The target is a DUF1330 domain-containing protein from Pseudomonadota, possibly just one domain of it. The site addressed by the binder, a nanobody, spans a helical surface rich in charged side chains and the edge of a neighboring strand.

Target sequence: MIFFVDEKIEDYARFCEWFNTEAVSQLEALGGKVLVQGVNSEDEQNLRLVMELPDSETLERLVTDPEFTAARVSAGVHVDTTVLTVLKD

Starting nanobody: QVQLVETGGGLVQPGGSLRLSCTASGFTFRDYFMYWVRQAPGKGLEWLSGISRSGRPTSYARSVKGRFTISRDNAKNTLYLQMNSLQPDDTAVYFCVKNNREGGEIHFGFYWGQGTQVTVSS

Co-folded model of the target and the binder:
């Protein structure tokens, strides 16, 4: 399944330091991968991700996981702004 | 209308146990991921654990791991939190939380119960 992620972040470089290592490793361990990663070109605090995961339950488990949530907060994610869209391909 | 009603809080001595319940209505409970959050006096929110539709928990917050157990009974539309070995630092309002799924979007932490007070004190 393909998911579009929209959320606010403090700083893209800080996000990438964490995401490109730890978060990507966790996604890959769950059978997922990142398809697109970037920010709004006119608002670099607006993170945009497209990712693939086996099912929506896998994603919901990850996003609600307390340890992953703490890591996202430490990486500067505003976790209360996260919106996920399930894409139909 | 979505309703989440937490019960089972109260005053307990250190080392005691409580079981919280959250009774859900206004949606198809078995179709939704559910989770518990708490707020201690003067502190921010702490996500404790979530549970899948089929009853598989996430990890637990480090502060409660090994002491708390999340579970659900889909036939009763009820979410549970078993809390053992309670300590004064567990004193908080405990909330049952549900996401919103609307128009193909998932908004995390959208629906909250009123909360139930847990007080751990001698």

Residues are numbered sequentially along each chain, without an antibody numbering scheme. Every structure and effect described here comes from computational prediction, with nothing measured.

## Mutant 1

What happens when the binder's CDR3 loop takes the swap phenylalanine 108 to leucine?

Predicted binding is much weaker than for the starting design, which remains the running best. Phe108 rests against the target's Val63, Thr64, Thr82 and Leu84, bridging helix and strand. The smaller leucine may fill that space poorly, and the mutant cannot be placed reliably.

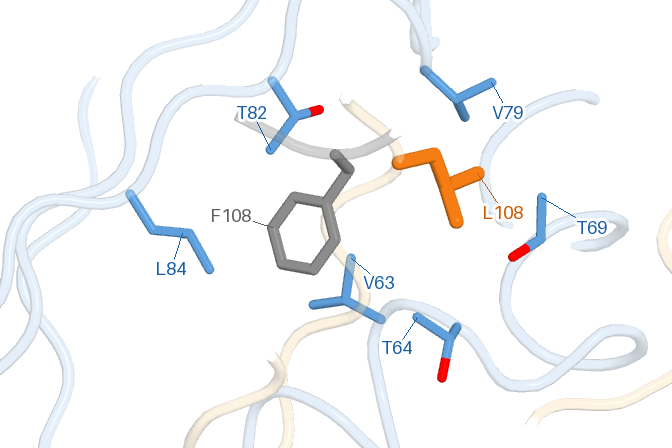
Phenylalanine 108 (gray) to leucine (orange), overlaid on the earlier pose, with target residues including Val63, Thr82 and Leu84 in blue. Here and below, any dashes link polar atoms that lie close in one sampled model; only those that persist from model to model count as bonds in the text.

## Mutant 2

How does the binder fare with tyrosine 35 to phenylalanine, serine 52 to phenylalanine and asparagine 99 to valine?

The calculation strongly disfavors the trio and finds no convincing complex. Beforehand, Tyr35 meets target Thr64, Ser52 grazes target Glu57 and Arg61, and Asn99 has no lasting contact. A bulky ring at 52 could crowd the helix, but that swap is not tested alone.

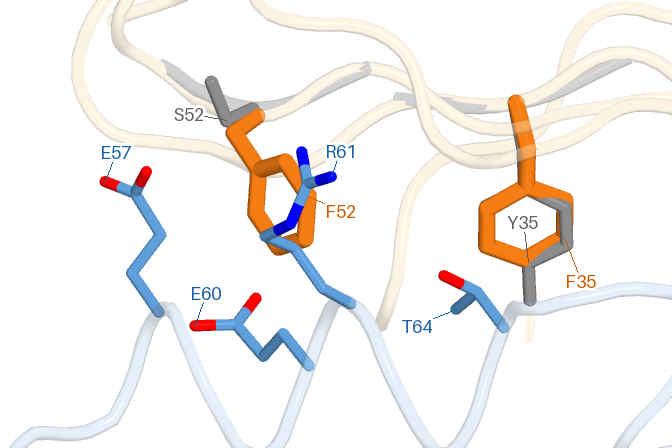
Serine 52 and tyrosine 35 to phenylalanine, overlaid on the earlier pose near target Glu57, Arg61 and Thr64.

## Mutant 3

What does glutamate 105 to phenylalanine do in CDR3?

The modelled interaction gets much weaker. Glu105 lies against Val83 on the target strand, whereas the mutant has no dependable position. A ring might seem a good partner for valine, but this spot may need a flexible, polar side chain.

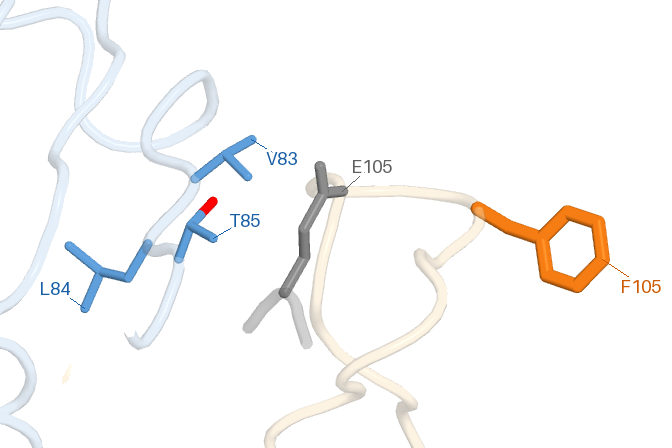
Glutamate 105 to phenylalanine, overlaid on the earlier pose beside target Val83, Leu84 and Thr85.

## Mutant 4

What comes of phenylalanine 110 to tyrosine, which adds a hydroxyl to CDR3?

Predicted binding is stronger, making this the running best. Neither ring touches the target steadily, and binder Arg56 loses a backbone hydrogen bond to target Arg61, so the contacts do not explain the gain.

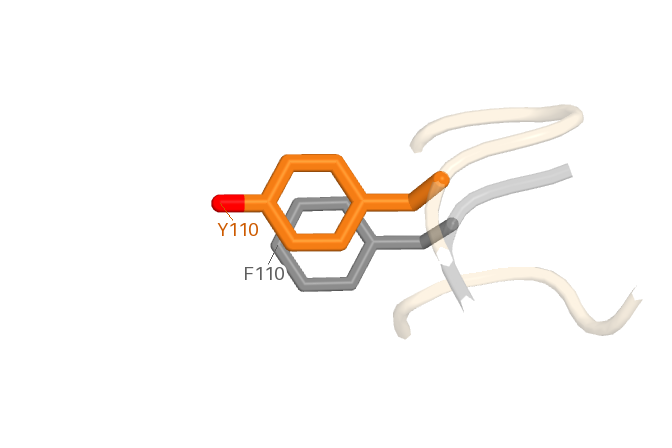
Phenylalanine 110 to tyrosine, with no target residue near enough to draw.

## Mutant 5

What if the binder combines phenylalanine 33 to asparagine, arginine 56 to tyrosine and phenylalanine 108 to isoleucine?

It is predicted to bind far more weakly, with no clear docking arrangement. In the running best, Phe33 covers target Glu57, Glu60 and Arg61, while Phe108 sits between helix and strand. Replacing Arg56 removes a positive charge near target Arg61, but losing both rings may outweigh any relief.

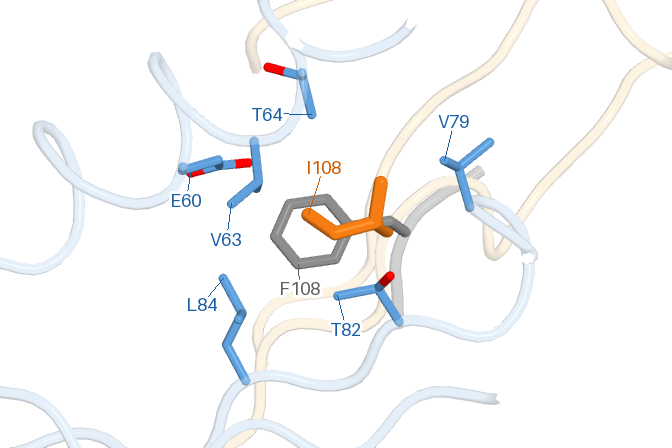
Phenylalanine 108 to isoleucine among target Glu60, Val63, Thr82 and Leu84.

## Mutant 6

Where do threonine 58 to alanine, isoleucine 106 to tryptophan and tyrosine 110 to phenylalanine take the binder?

The calculation favors them, and all three enter the running best. Ala58 in CDR2 keeps threonine's contacts with target Arg61 and Asp65 and adds Thr64. Trp106, like isoleucine, lies against target Leu84 and pairs with its backbone, while Phe110 now reaches target Asp80.

Elsewhere, binder Tyr35 gains a hydrogen bond to the backbone of target Val63, and binder Arg53 loses a salt bridge to target Glu57. The interface appears to resettle, and this mutant alone cannot assign the credit.

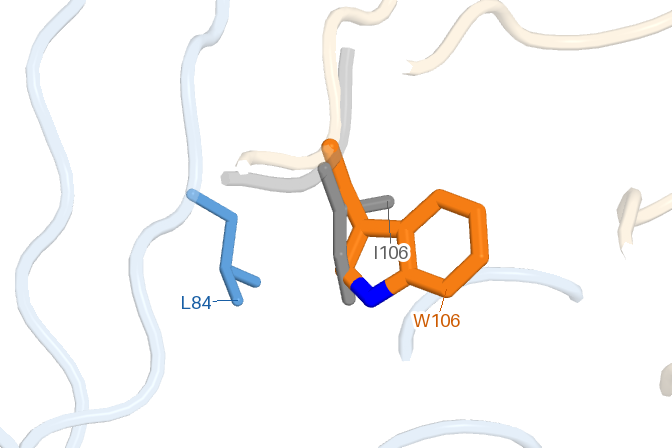
Isoleucine 106 to tryptophan beside target Leu84.

## Mutant 7

How does the binder respond to alanine 58 to leucine, glutamate 105 to arginine and phenylalanine 108 to glycine?

Predicted binding becomes far weaker, and no reliable complex emerges. Ala58 sits close to target Arg61, Thr64 and Asp65, Glu105 hydrogen-bonds to target Thr85, and Phe108 presses on target Val63 and Thr82. Added bulk, reversed charge and a missing ring could each contribute.

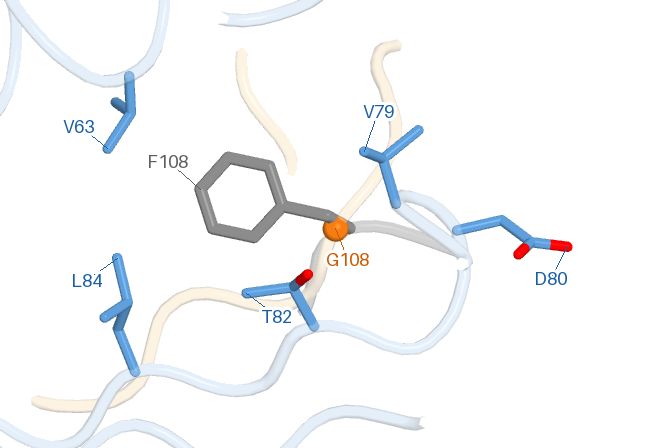
Phenylalanine 108 to glycine near target Val63, Thr82 and Leu84.

## Mutant 8

What about tyrosine 35 to leucine, glycine 50 to leucine and phenylalanine 108 to tyrosine in the binder?

This set is heavily disfavored by the calculation, leaving the binder's placement uncertain. Gly50 shares a backbone hydrogen bond with target Thr64, a close approach that leucine might block. Leu35 cannot offer tyrosine's hydrogen bond to target Val63, and Tyr108 may push a hydroxyl into a largely nonpolar space. Their separate effects are unknown.

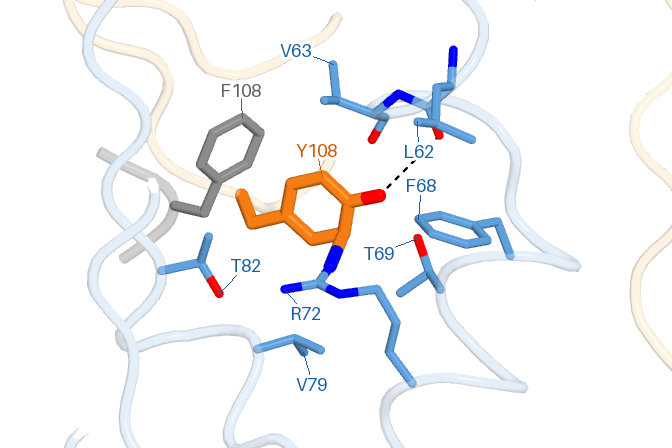
Phenylalanine 108 to tyrosine amid target Val63, Phe68, Val79 and Thr82.

## Mutant 9

What follows from changing only the binder's tryptophan 106 to isoleucine?

The modelled interaction gets much weaker, so Trp106 stays. Isoleucine keeps the backbone hydrogen bond with target Leu84 but no longer nestles against that residue. This suggests that tryptophan's broad ring supplies useful nonpolar contact beyond the backbone pairing.

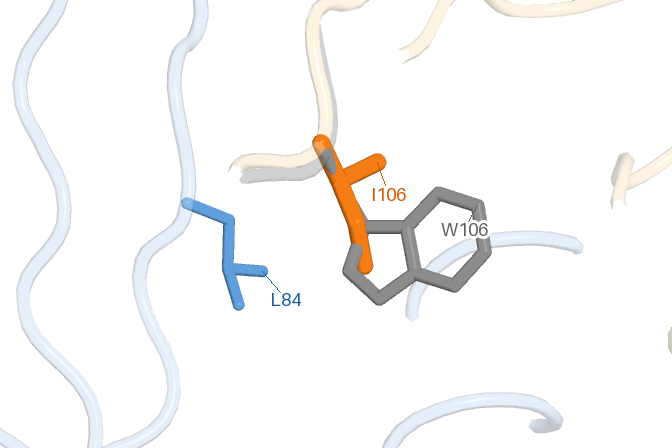
Tryptophan 106 to isoleucine next to target Leu84.

## Mutant 10

How does phenylalanine 110 to tyrosine play out in the present running best?

This time the binder is predicted to bind much more weakly, and Phe110 is kept. Its contact with target Asp80 disappears, as do hydrogen bonds from binder Tyr35, Glu105 and Gly109 to target Val63, Thr85 and Asp80, respectively. With Ala58 and Trp106 present, CDR3 may sit differently than in mutant 4 and accommodate the hydroxyl less well.

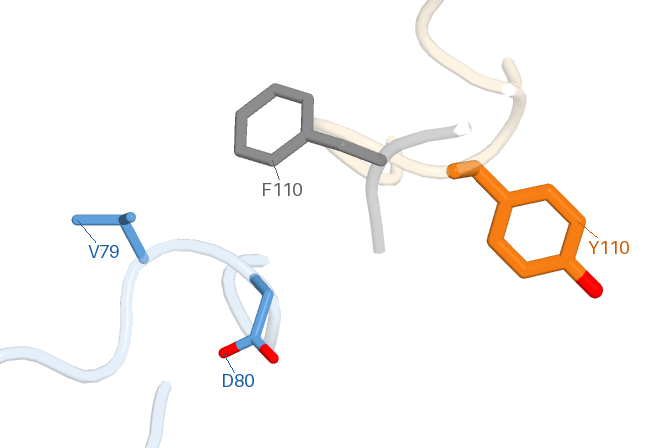
Phenylalanine 110 to tyrosine near target Val79 and Asp80.

## Mutant 11

What is the effect of glycine 109 to asparagine in CDR3?

The modelled interaction gets stronger, and Asn109 joins the running best. Glycine's backbone hydrogen bond with target Asp80 gives way to a glancing touch, and binder Tyr35 loses its bond to target Val63. However, binder Ser52 and Arg53 gain hydrogen bonds to target Glu57 and Ser56, so the benefit may be indirect.

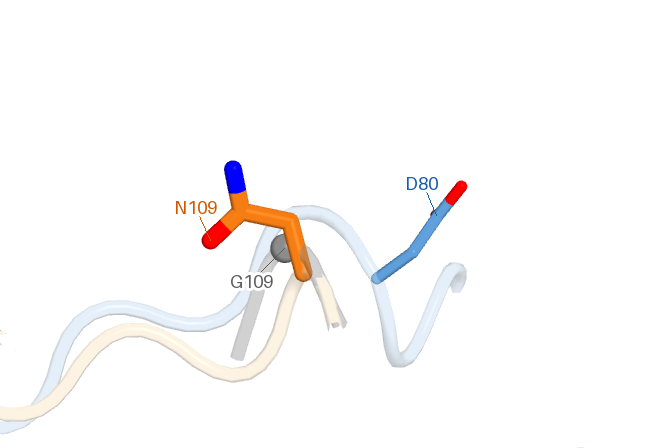
Glycine 109 to asparagine beside target Asp80.

## Mutant 12

What do alanine 58 to threonine, glutamate 105 to arginine and tryptophan 106 to isoleucine do to the binder?

Predicted binding is far weaker, without a trustworthy pose. Ala58 touches target Thr64 and Asp65, Glu105 bonds to target Thr85, and Trp106 now spans target Leu59, Glu60 and Leu84. Losing tryptophan is a plausible cause given mutant 9, though the other swaps may share the blame.

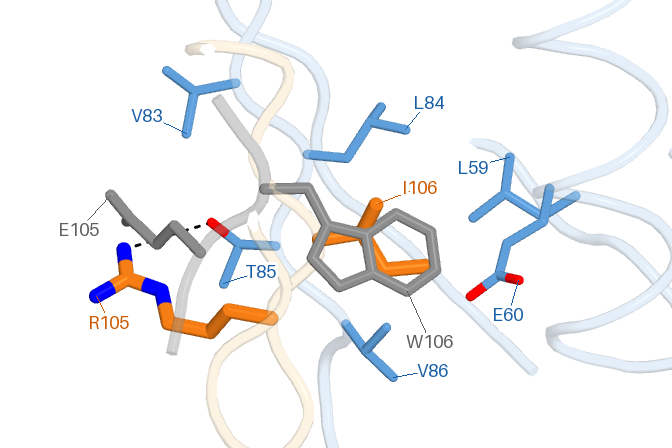
Tryptophan 106 to isoleucine and glutamate 105 to arginine, with target Leu59, Glu60, Leu84 and Thr85.

## Mutant 13

How does the binder's phenylalanine 108 to leucine fare in this background?

It is disfavored by the calculation, though less severely than in mutant 1. Leucine preserves the packing and backbone hydrogen bond with target Thr82 but loses target Val63. It apparently holds the strand without reaching the helix.

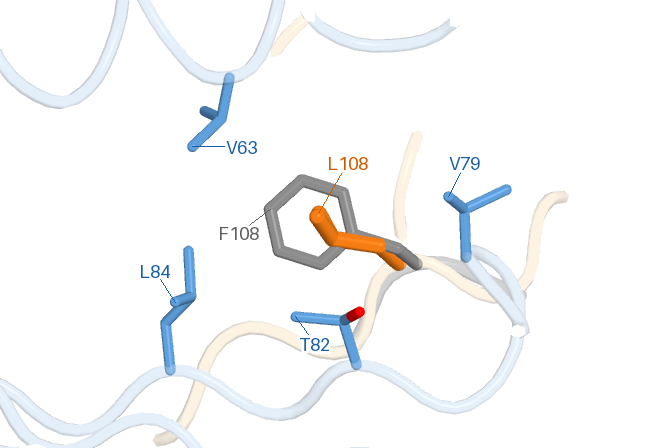
Phenylalanine 108 to leucine among target Val63, Val79, Thr82 and Leu84.

## Mutant 14

What does proline 57 to valine bring about in CDR2?

The mutant is predicted to bind more tightly and becomes the running best. Proline only brushes target Arg61, whereas valine settles against both Glu57 and Arg61 of the target, perhaps using the nonpolar stems of those charged side chains. Binder Tyr35 regains its bond to target Val63 and binder Arg62 gains one to target Glu67, although CDR2 gives up hydrogen bonds to target Ser56 and Glu57.

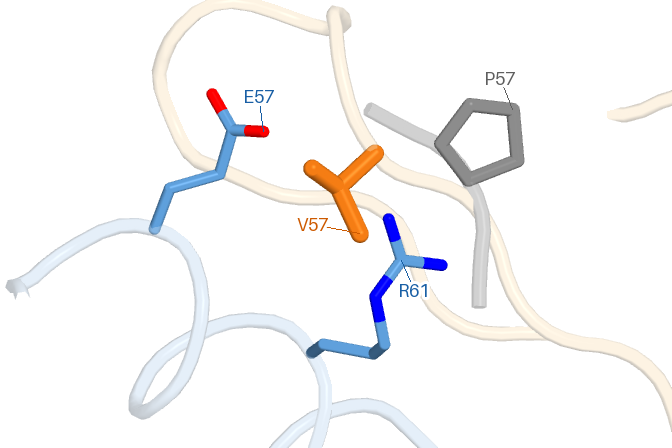
Proline 57 to valine beside target Glu57 and Arg61.

## Mutant 15

What results from phenylalanine 33 to leucine, valine 57 to threonine and phenylalanine 108 to isoleucine in the binder?

The modelled interaction gets far weaker. Thr57 hydrogen-bonds to target Glu57, and Ile108 contacts target Thr82 and Leu84, but neither Leu33 nor Ile108 reaches target Val63 as the rings do. Uncovering that nonpolar side chain is a likely cost, although no swap is isolated here.

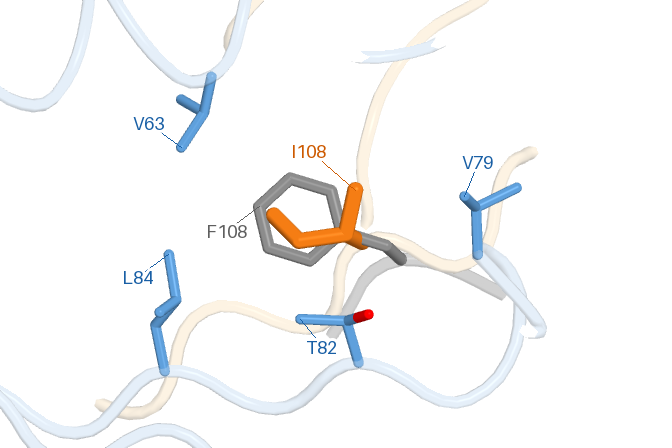
Phenylalanine 108 to isoleucine near target Val63, Thr82 and Leu84.

## Mutant 16

What happens with tyrosine 35 to alanine in CDR1?

Predicted binding is much weaker. Alanine loses both the packing on target Thr64 and the hydrogen bond to target Val63, presumably because it is too short. The backbone bond between binder Gly50 and target Thr64 also goes.

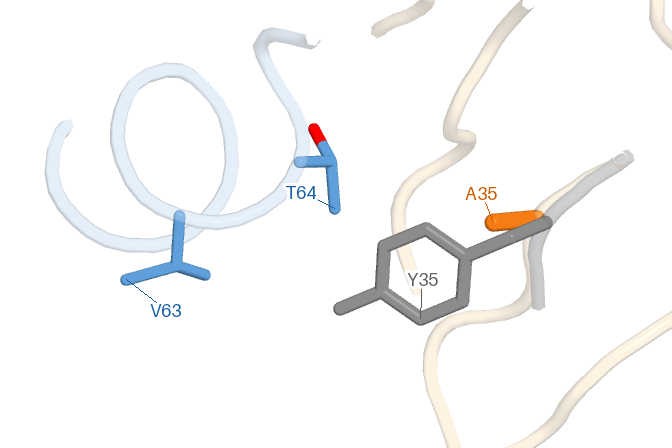
Tyrosine 35 to alanine beside target Val63 and Thr64.

## Mutant 17

And what of the binder's tyrosine 35 to phenylalanine?

Predicted binding is about the same, and the running best keeps Tyr35. Phenylalanine loses the same hydrogen bonds as alanine yet stays against target Thr64. The ring therefore seems to matter more than the hydroxyl.

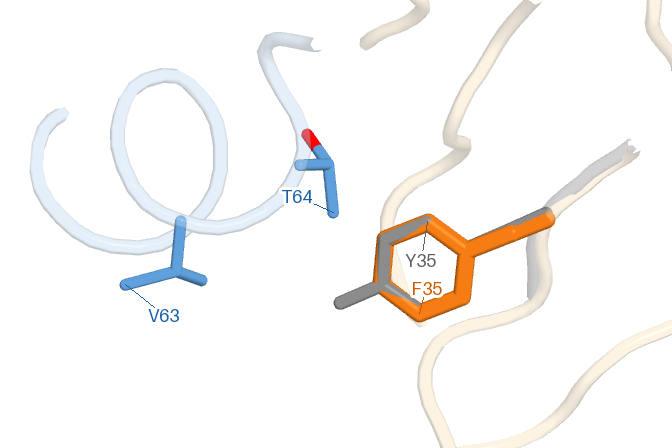
Tyrosine 35 to phenylalanine beside target Val63 and Thr64.

## Mutant 18

How does CDR3 respond to phenylalanine 108 to proline?

The calculation strongly disfavors the swap and yields no settled complex. Phe108 contacts target Val63 and pairs with the backbone of target Thr82. Proline lacks both the aromatic ring and a backbone amide hydrogen, so it could disrupt packing and pairing together.

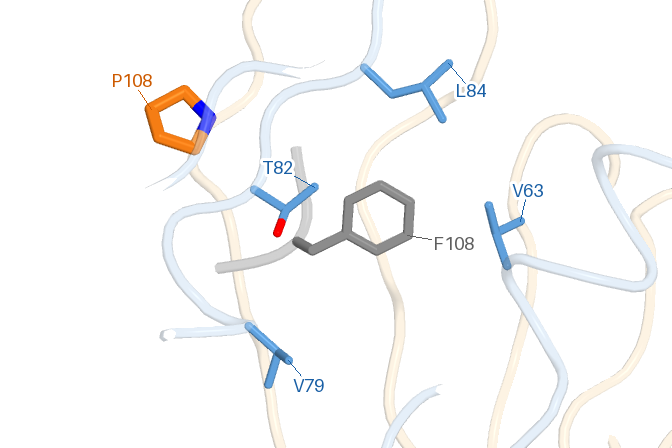
Phenylalanine 108 to proline, overlaid on the earlier pose near target Val63 and Thr82.

## Mutant 19

What does the binder's phenylalanine 108 to aspartate do?

The mutant is predicted to bind far more weakly and cannot be positioned with confidence. A short, charged side chain replaces the ring lying against target Val63 and Thr82, where shedding water from a carboxylate is probably costly.

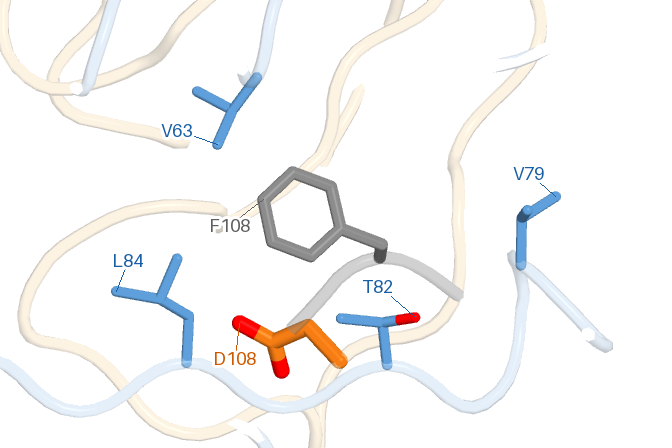
Phenylalanine 108 to aspartate, overlaid on the earlier pose near target Val63 and Thr82.

## The overall best

Mutant 14 is the overall best, with much stronger predicted binding than the start and a confidently modelled interface. It carries proline 57 to valine, threonine 58 to alanine, isoleucine 106 to tryptophan and glycine 109 to asparagine.

Final nanobody: QVQLVETGGGLVQPGGSLRLSCTASGFTFRDYFMYWVRQAPGKGLEWLSGISRSGRVASYARSVKGRFTISRDNAKNTLYLQMNSLQPDDTAVYFCVKNNREGGEWHFNFYWGQGTQVTVSS

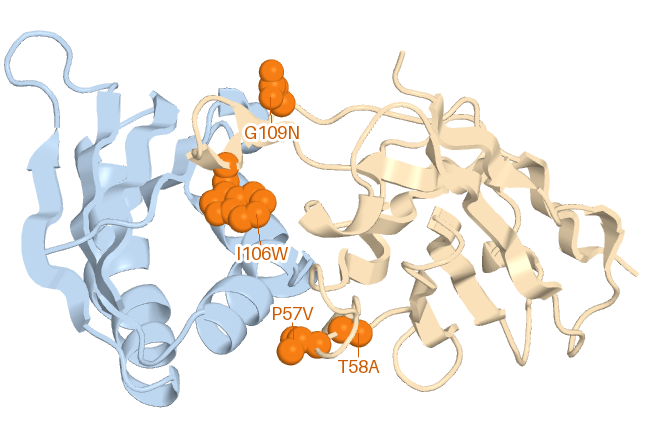
The final complex, with the target pale blue, the binder pale orange and side chains that differ from the start as orange spheres.

## What this target wants

The predictions favor aromatic packing around target Val63 and Thr64, together with CDR3 backbone pairing to target Thr82 and Leu84. On the binder, that means phenylalanine at 108, tryptophan over isoleucine at 106, and tyrosine or phenylalanine at 35. Phe33 and the tiny Gly50 also meet the helix, though neither is varied alone.

Around this core, the calculation favors binder Val57 against the charged helix, Glu105 beside target Thr85, and Asn109. The best model also has a small alanine at binder position 58, and salt bridges from binder Arg53 and Arg62 to target Glu60 and Glu67.

The predictions argue against smaller, charged or proline replacements at binder position 108, removing the ring at 35, and phenylalanine at 105. Position 110 depends on its surroundings: tyrosine is favored in the starting design, but phenylalanine once Ala58 and Trp106 are present.